Target, a stress-response A/B barrel domain-containing protein from Talaromyces: MSVTHCLFLKFKPDSEVSREVKAKTYLDLLGLKENCRHPDTGKPYMLSIKGGMDNSVEEGGSKGMTHGFVMEFASVEDRNYYIHEDPHHLRLEDQIRAIMEDGVAVDFTPTIFYDWASKDDNGTKINGSKANGKK

Starting binder, a 71-residue minibinder: DFEEQLKEFLEHFKAQIDEMKAENEKEPDEEQAKEIASLEDLYEEVKPKAKELIRRNRRRRRDDDDDDDDD

The site was a largely helical surface of the target, running from R19 to N35, with hydrophobic Y26, L27 and L30 set among charged residues. Loop residues R37, K43 and P44 and a strand from I49 to G51 bordered it. All structures and binding outcomes here were computed, and none came from an assay.

The first mutant was F2Y, in the binder's first helix. The starting design had no reliable pose, so F2 had no contacts to assign. Introducing F2Y increased the predicted affinity, and it became the best design so far. Y2 lay against the target's L30, K33, E34 and I49 and hydrogen-bonded to the backbone of L30. The added hydroxyl probably fixed the ring in place.

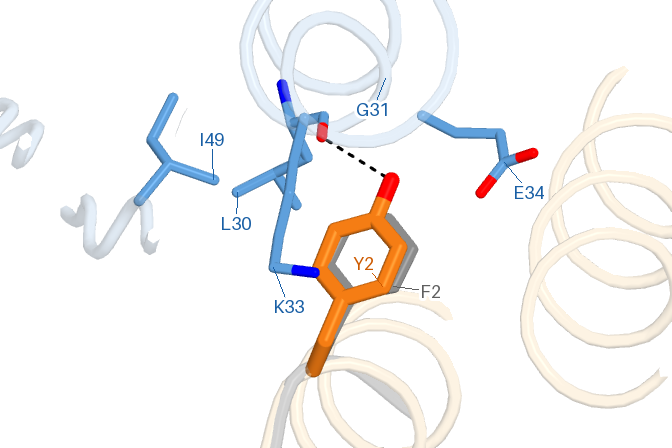
F2Y beside target L30, K33, E34 and I49, with the old side chain gray, the new one orange and target residues blue. Here and below, any dashes link polar atoms that lie close in one sampled model; the text counts only contacts that most of the models share.

A50G+R56H altered the second helix, where A50 grazed target L27 and R56 rested on target E34, near the like-charged R37. This mutant's modelled engagement faded. Neither new residue kept a steady contact. Binder Y2 lost its hydrogen bond and Q5 left target K50, despite new packing on target G31 and A23. Glycine may have loosened the helix, or histidine may have lacked reach.

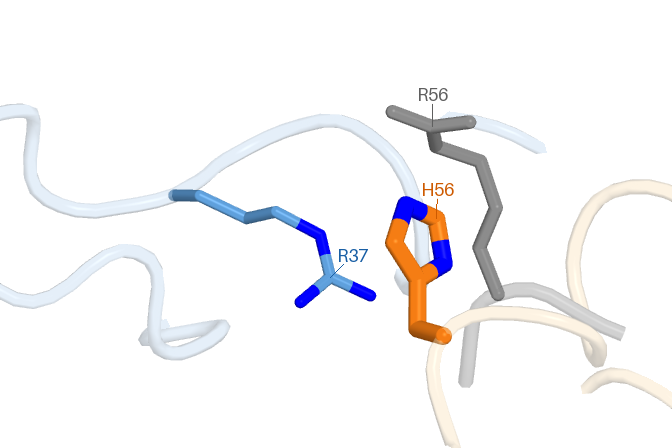
R56H near target R37, with the old binder superposed on the new pose.

L6Y+E35K replaced a leucine that sat on target L30 and a glutamate paired with target R19. Predicted engagement waned sharply, and no dependable pose remained. Tyrosine may have been too bulky, and lysine would have put a positive charge against an arginine. Either could have been responsible.

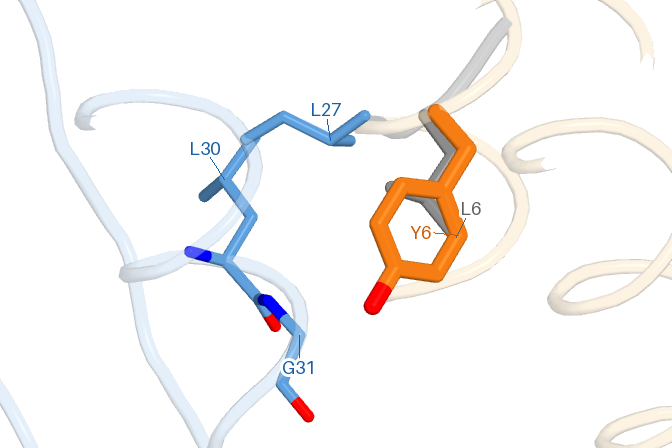
L6Y near target L27, L30 and G31, overlaid on the earlier design's pose.

R56Y exchanged the arginine lying between target E34 and R37 for an aromatic ring. The computed verdict was reduced binding. Y56 still leaned on E34, and the like-charge pairing with R37 was gone. The arginine's attraction to E34 may have been worth more than its repulsion from R37 cost.

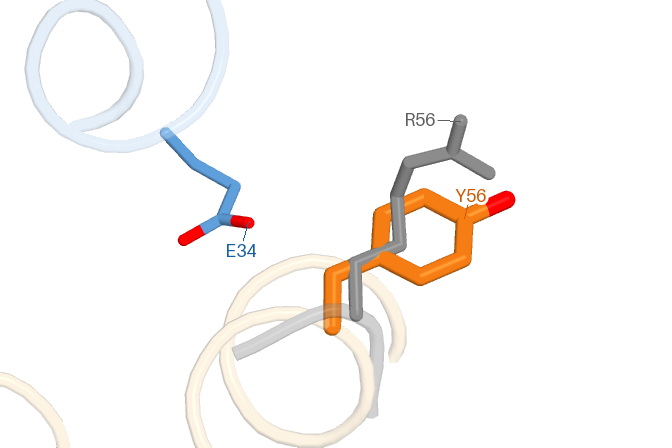
R56Y beside target E34.

F9K changed a first-helix residue that nestled against the target's Y26, L27 and L30. Introducing it greatly decreased the predicted affinity, and the binder could no longer be placed with confidence. Lysine presumably could not replace the ring's broad nonpolar surface, and burying its charge in that patch would have been costly.

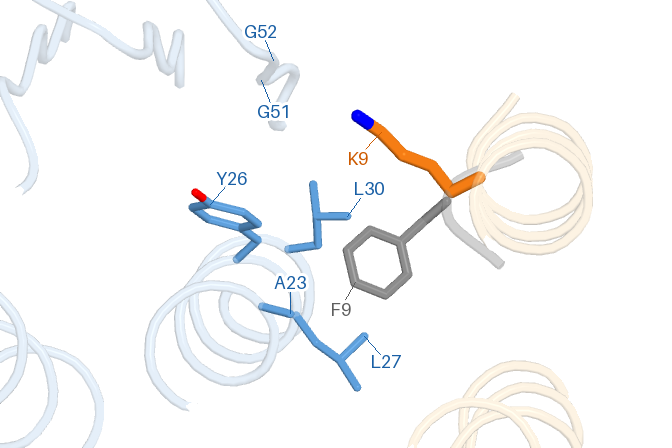
F9K near target A23, Y26, L27 and L30, overlaid on the earlier design's pose.

In E45G+K49F, the outgoing glutamate formed a salt bridge with target K24, while the lysine only brushed target L27. Modelled engagement fell steeply, leaving no reliable pose. The lost bridge, a flexible glycine within the helix, and a ring in place of a positive charge near target D28 were all plausible causes.

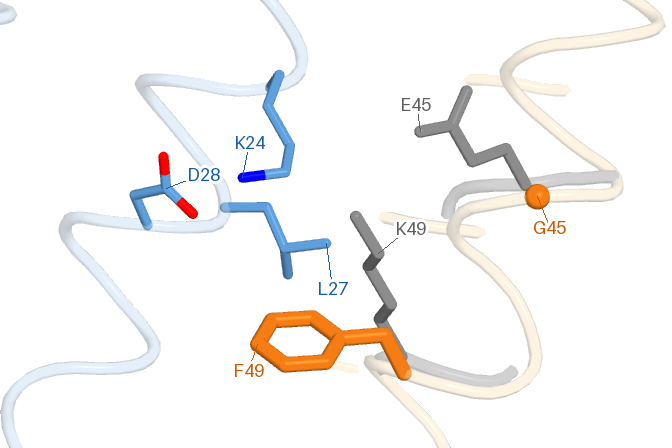
E45G+K49F near target K24, L27 and D28.

D18N removed a charge from a first-helix position with no lasting target contact. Predicted engagement persisted essentially unchanged, and F2Y remained the best design so far. N18 also stayed clear of the target, which probably explained the tolerance. Elsewhere, binder R56 gained a salt bridge to target E34 and binder Q5 slipped off target K50.

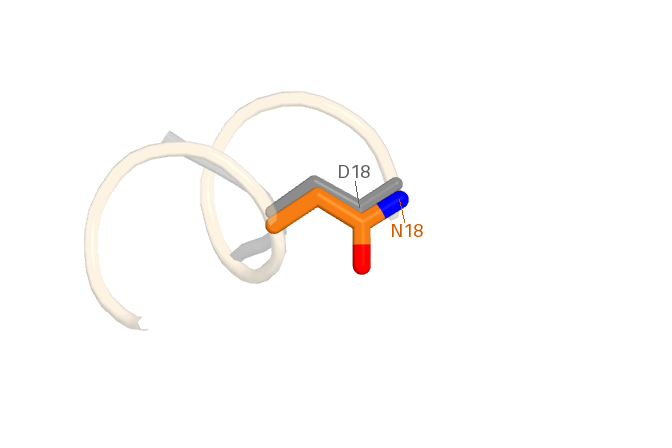
D18N, with no target residue close enough to draw.

L42T put a smaller, polar side chain where leucine lay on target E20 and K24. The computed verdict was greatly improved binding, making F2Y+L42T the best design so far. T42 touched the same residues, and binder A50 now settled onto target L27. The shorter side chain probably let the second helix sit closer, and its hydroxyl may have suited the charged surroundings.

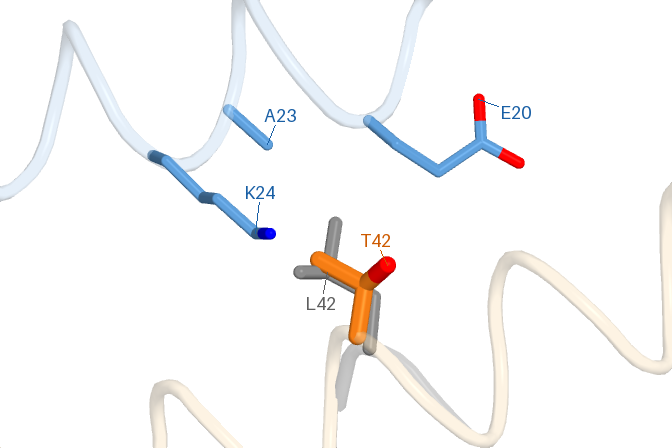
L42T beside target E20, A23 and K24.

N57F enlarged a residue that only skimmed target K33 and E34. Introducing it left the predicted affinity about the same, and it was not kept. F57 made the same glancing contact, suggesting that this charged rim offered a ring little to bury itself against.

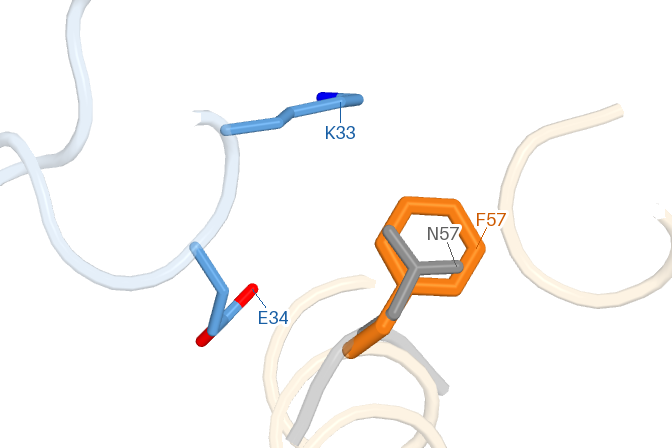
N57F near target K33 and E34.

Y2L replaced the tyrosine that hydrogen-bonded to the target's L30 backbone and lay against L30, K33, E34 and I49. The mutant's modelled engagement weakened. L2 reached only K33, and binder A50 came away from target L27. Since phenylalanine had also been inferior, the position seemed to need both the ring and the hydroxyl.

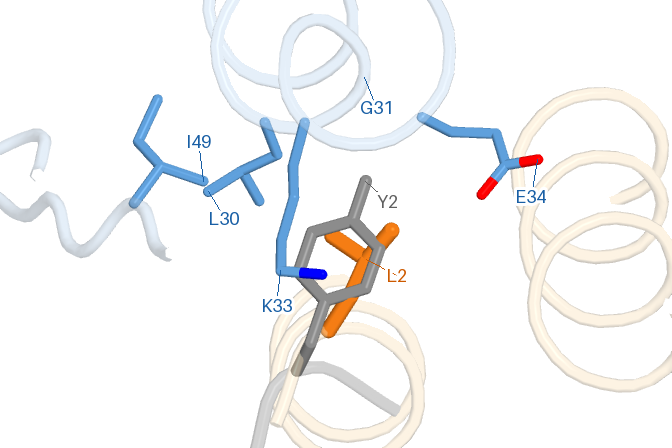
Y2L beside target L30, K33, E34 and I49.

L39H changed a second-helix leucine that rested on target R19 and E20. Predicted engagement dropped markedly. H39 still touched R19 and traded its packing on E20 for a hydrogen bond. Leucine's fit against the nonpolar stems of these charged side chains was apparently worth more than an exposed polar bond.

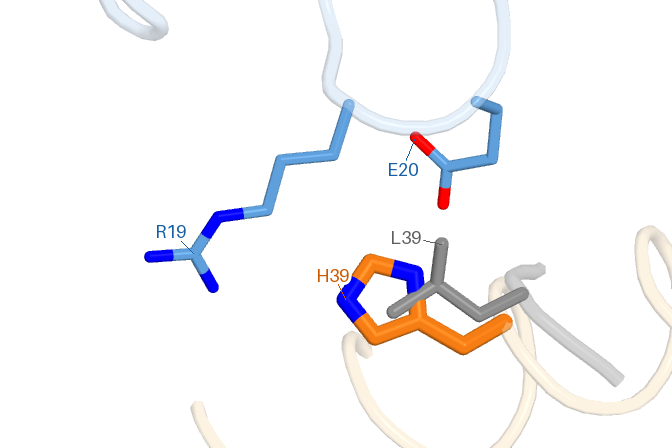
L39H beside target R19 and E20.

N57H returned to the asparagine at the fringe of target K33 and E34. The computed verdict was little change in binding, so N57 stayed. Histidine made only the faint contact that phenylalanine had, again suggesting a permissive position.

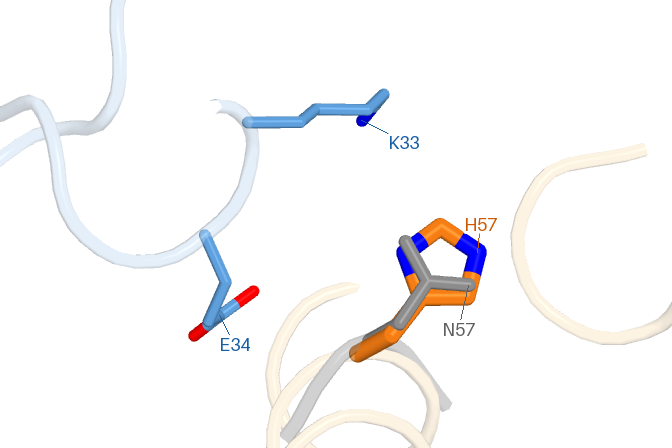
N57H near target K33 and E34.

K49R+D66P changed the lysine that grazed target L27 and an aspartate in the binder's acidic end that had no stable partner. Introducing the pair left the predicted affinity roughly level, and it was not adopted. R49 lay across L27 and formed a salt bridge with target D28, while P66 made no steady contact. The new contacts may have been worth little, or proline may have offset them by disrupting the helix.

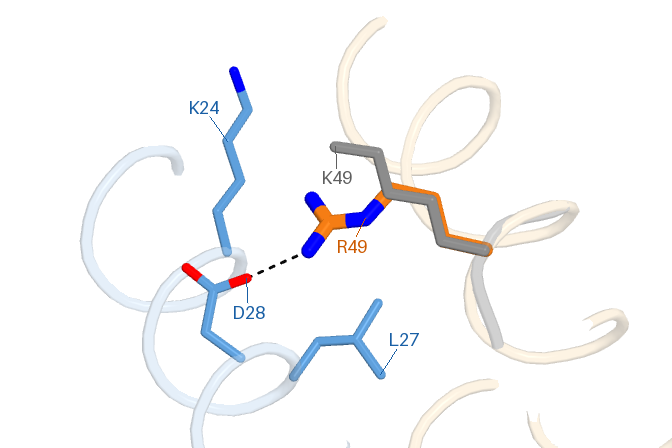
K49R beside target K24, L27 and D28.

T42Y put a large ring where threonine met target E20 and K24. Modelled engagement declined drastically. Y42 kept both neighbors, but binder E45 lost its bridge to K24, and binder V46 and A50 lifted off target L27. The ring probably propped the helix away from the surface, consistent with threonine having outperformed leucine.

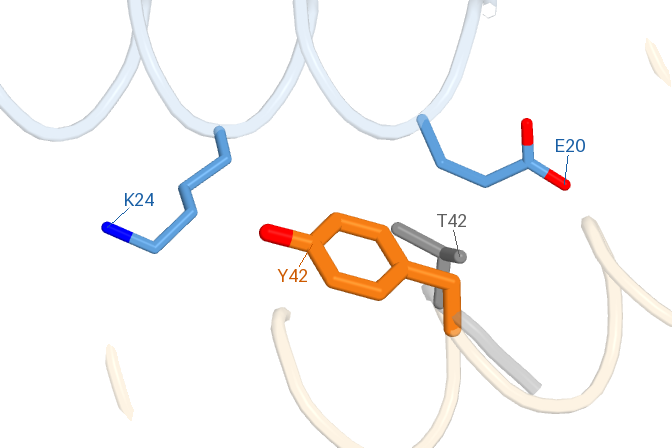
T42Y beside target E20 and K24.

L39H+T42D altered the leucine on target R19 and E20 together with the threonine on target E20 and K24. Predicted engagement waned severely, with no trustworthy pose. L39H alone had been very damaging but had retained a pose, so aspartate may have added harm by bringing a negative charge next to E20.

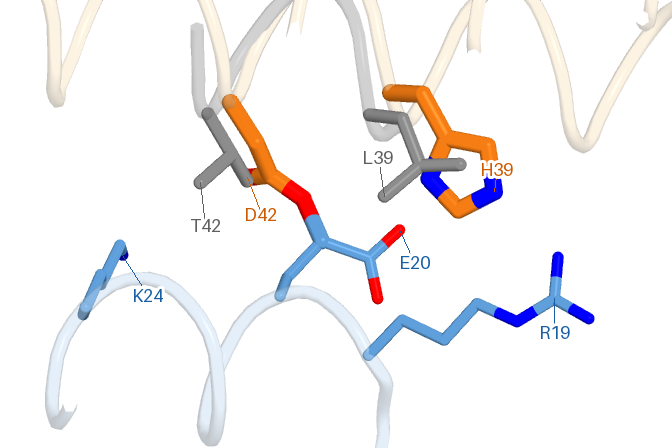
L39H+T42D near target R19, E20 and K24.

K49R+R60T changed the lysine near target L27 and an arginine that bridged to target E34 and touched P44, but sat close to the target's positive K33 and R37. The computed verdict was improved binding, and both mutations joined the best design so far. R49 again engaged target L27 and D28. T60 hydrogen-bonded to E34 and R37 while keeping P44, and binder D67 gained a salt bridge with target K43. Relief of repulsion at position 60 was a plausible cause, since K49R+D66P had brought no gain, but neither mutation was tested alone.

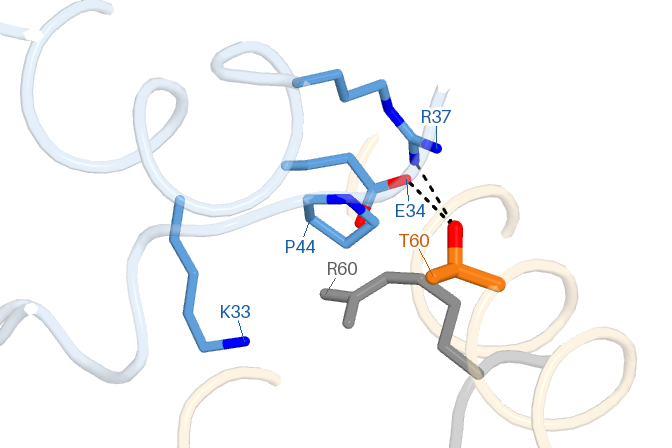
R60T beside target K33, E34, R37 and P44.

R61E reversed the charge of a second-helix residue with no consistent target contact. Introducing it left the predicted affinity much as it was, and it was not retained. E61 just reached target K33, while binder D67 lost its bridge to target K43. Both contacts were probably too peripheral to matter much.

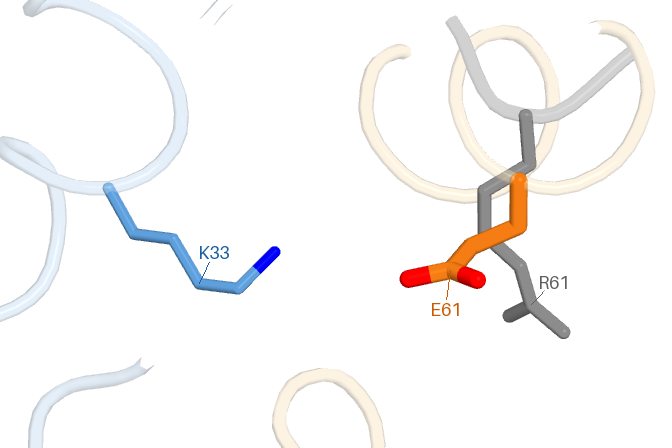
R61E near target K33.

The best design overall was F2Y+L42T+K49R+R60T, which had a confidently modelled interface and was predicted to bind far better than the start.

Final binder: DYEEQLKEFLEHFKAQIDEMKAENEKEPDEEQAKEIASLEDTYEEVKPRAKELIRRNRRTRRDDDDDDDDD

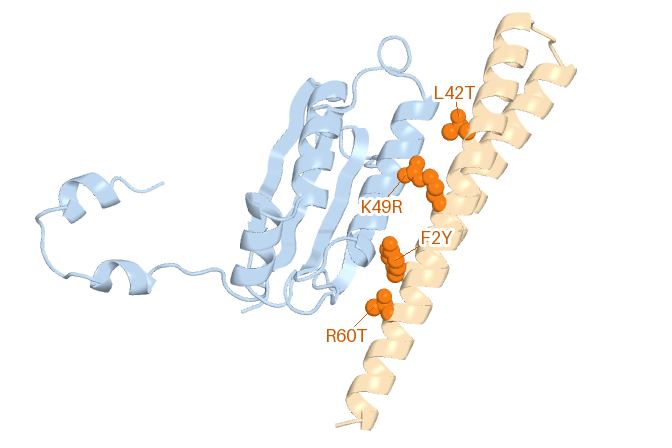
The final complex, with the target pale blue, the binder pale orange and side chains that differ from the start as orange spheres.

The predictions favored a binder that covered the target's Y26, L27 and L30 with nonpolar side chains, supplied by L6 and F9 on the first helix and V46, A50 and L53 on the second. At binder position 2 they favored tyrosine, whose hydroxyl reached the target backbone. Against target R19, E20 and K24, they preferred leucine at binder position 39 and a small, neutral threonine at 42.

Around this core, the favored design matched the target's charges, with binder E35 facing R19, E45 facing K24 and R49 facing D28, though none of these bridges was tested in isolation. It kept arginine at 56 beside target E34 and used neutral threonine at 60 near target K33 and R37. Binder positions 18, 57 and 61 tolerated the changes tried but offered no gain.

The predictions argued against a charge at binder position 9, bulk at 42, histidine at 39, leucine or phenylalanine at 2, and tyrosine at 56. With less certainty, because these came in paired mutations, they also disfavored glycine along the second helix's binding face and charges placed against their like on the target.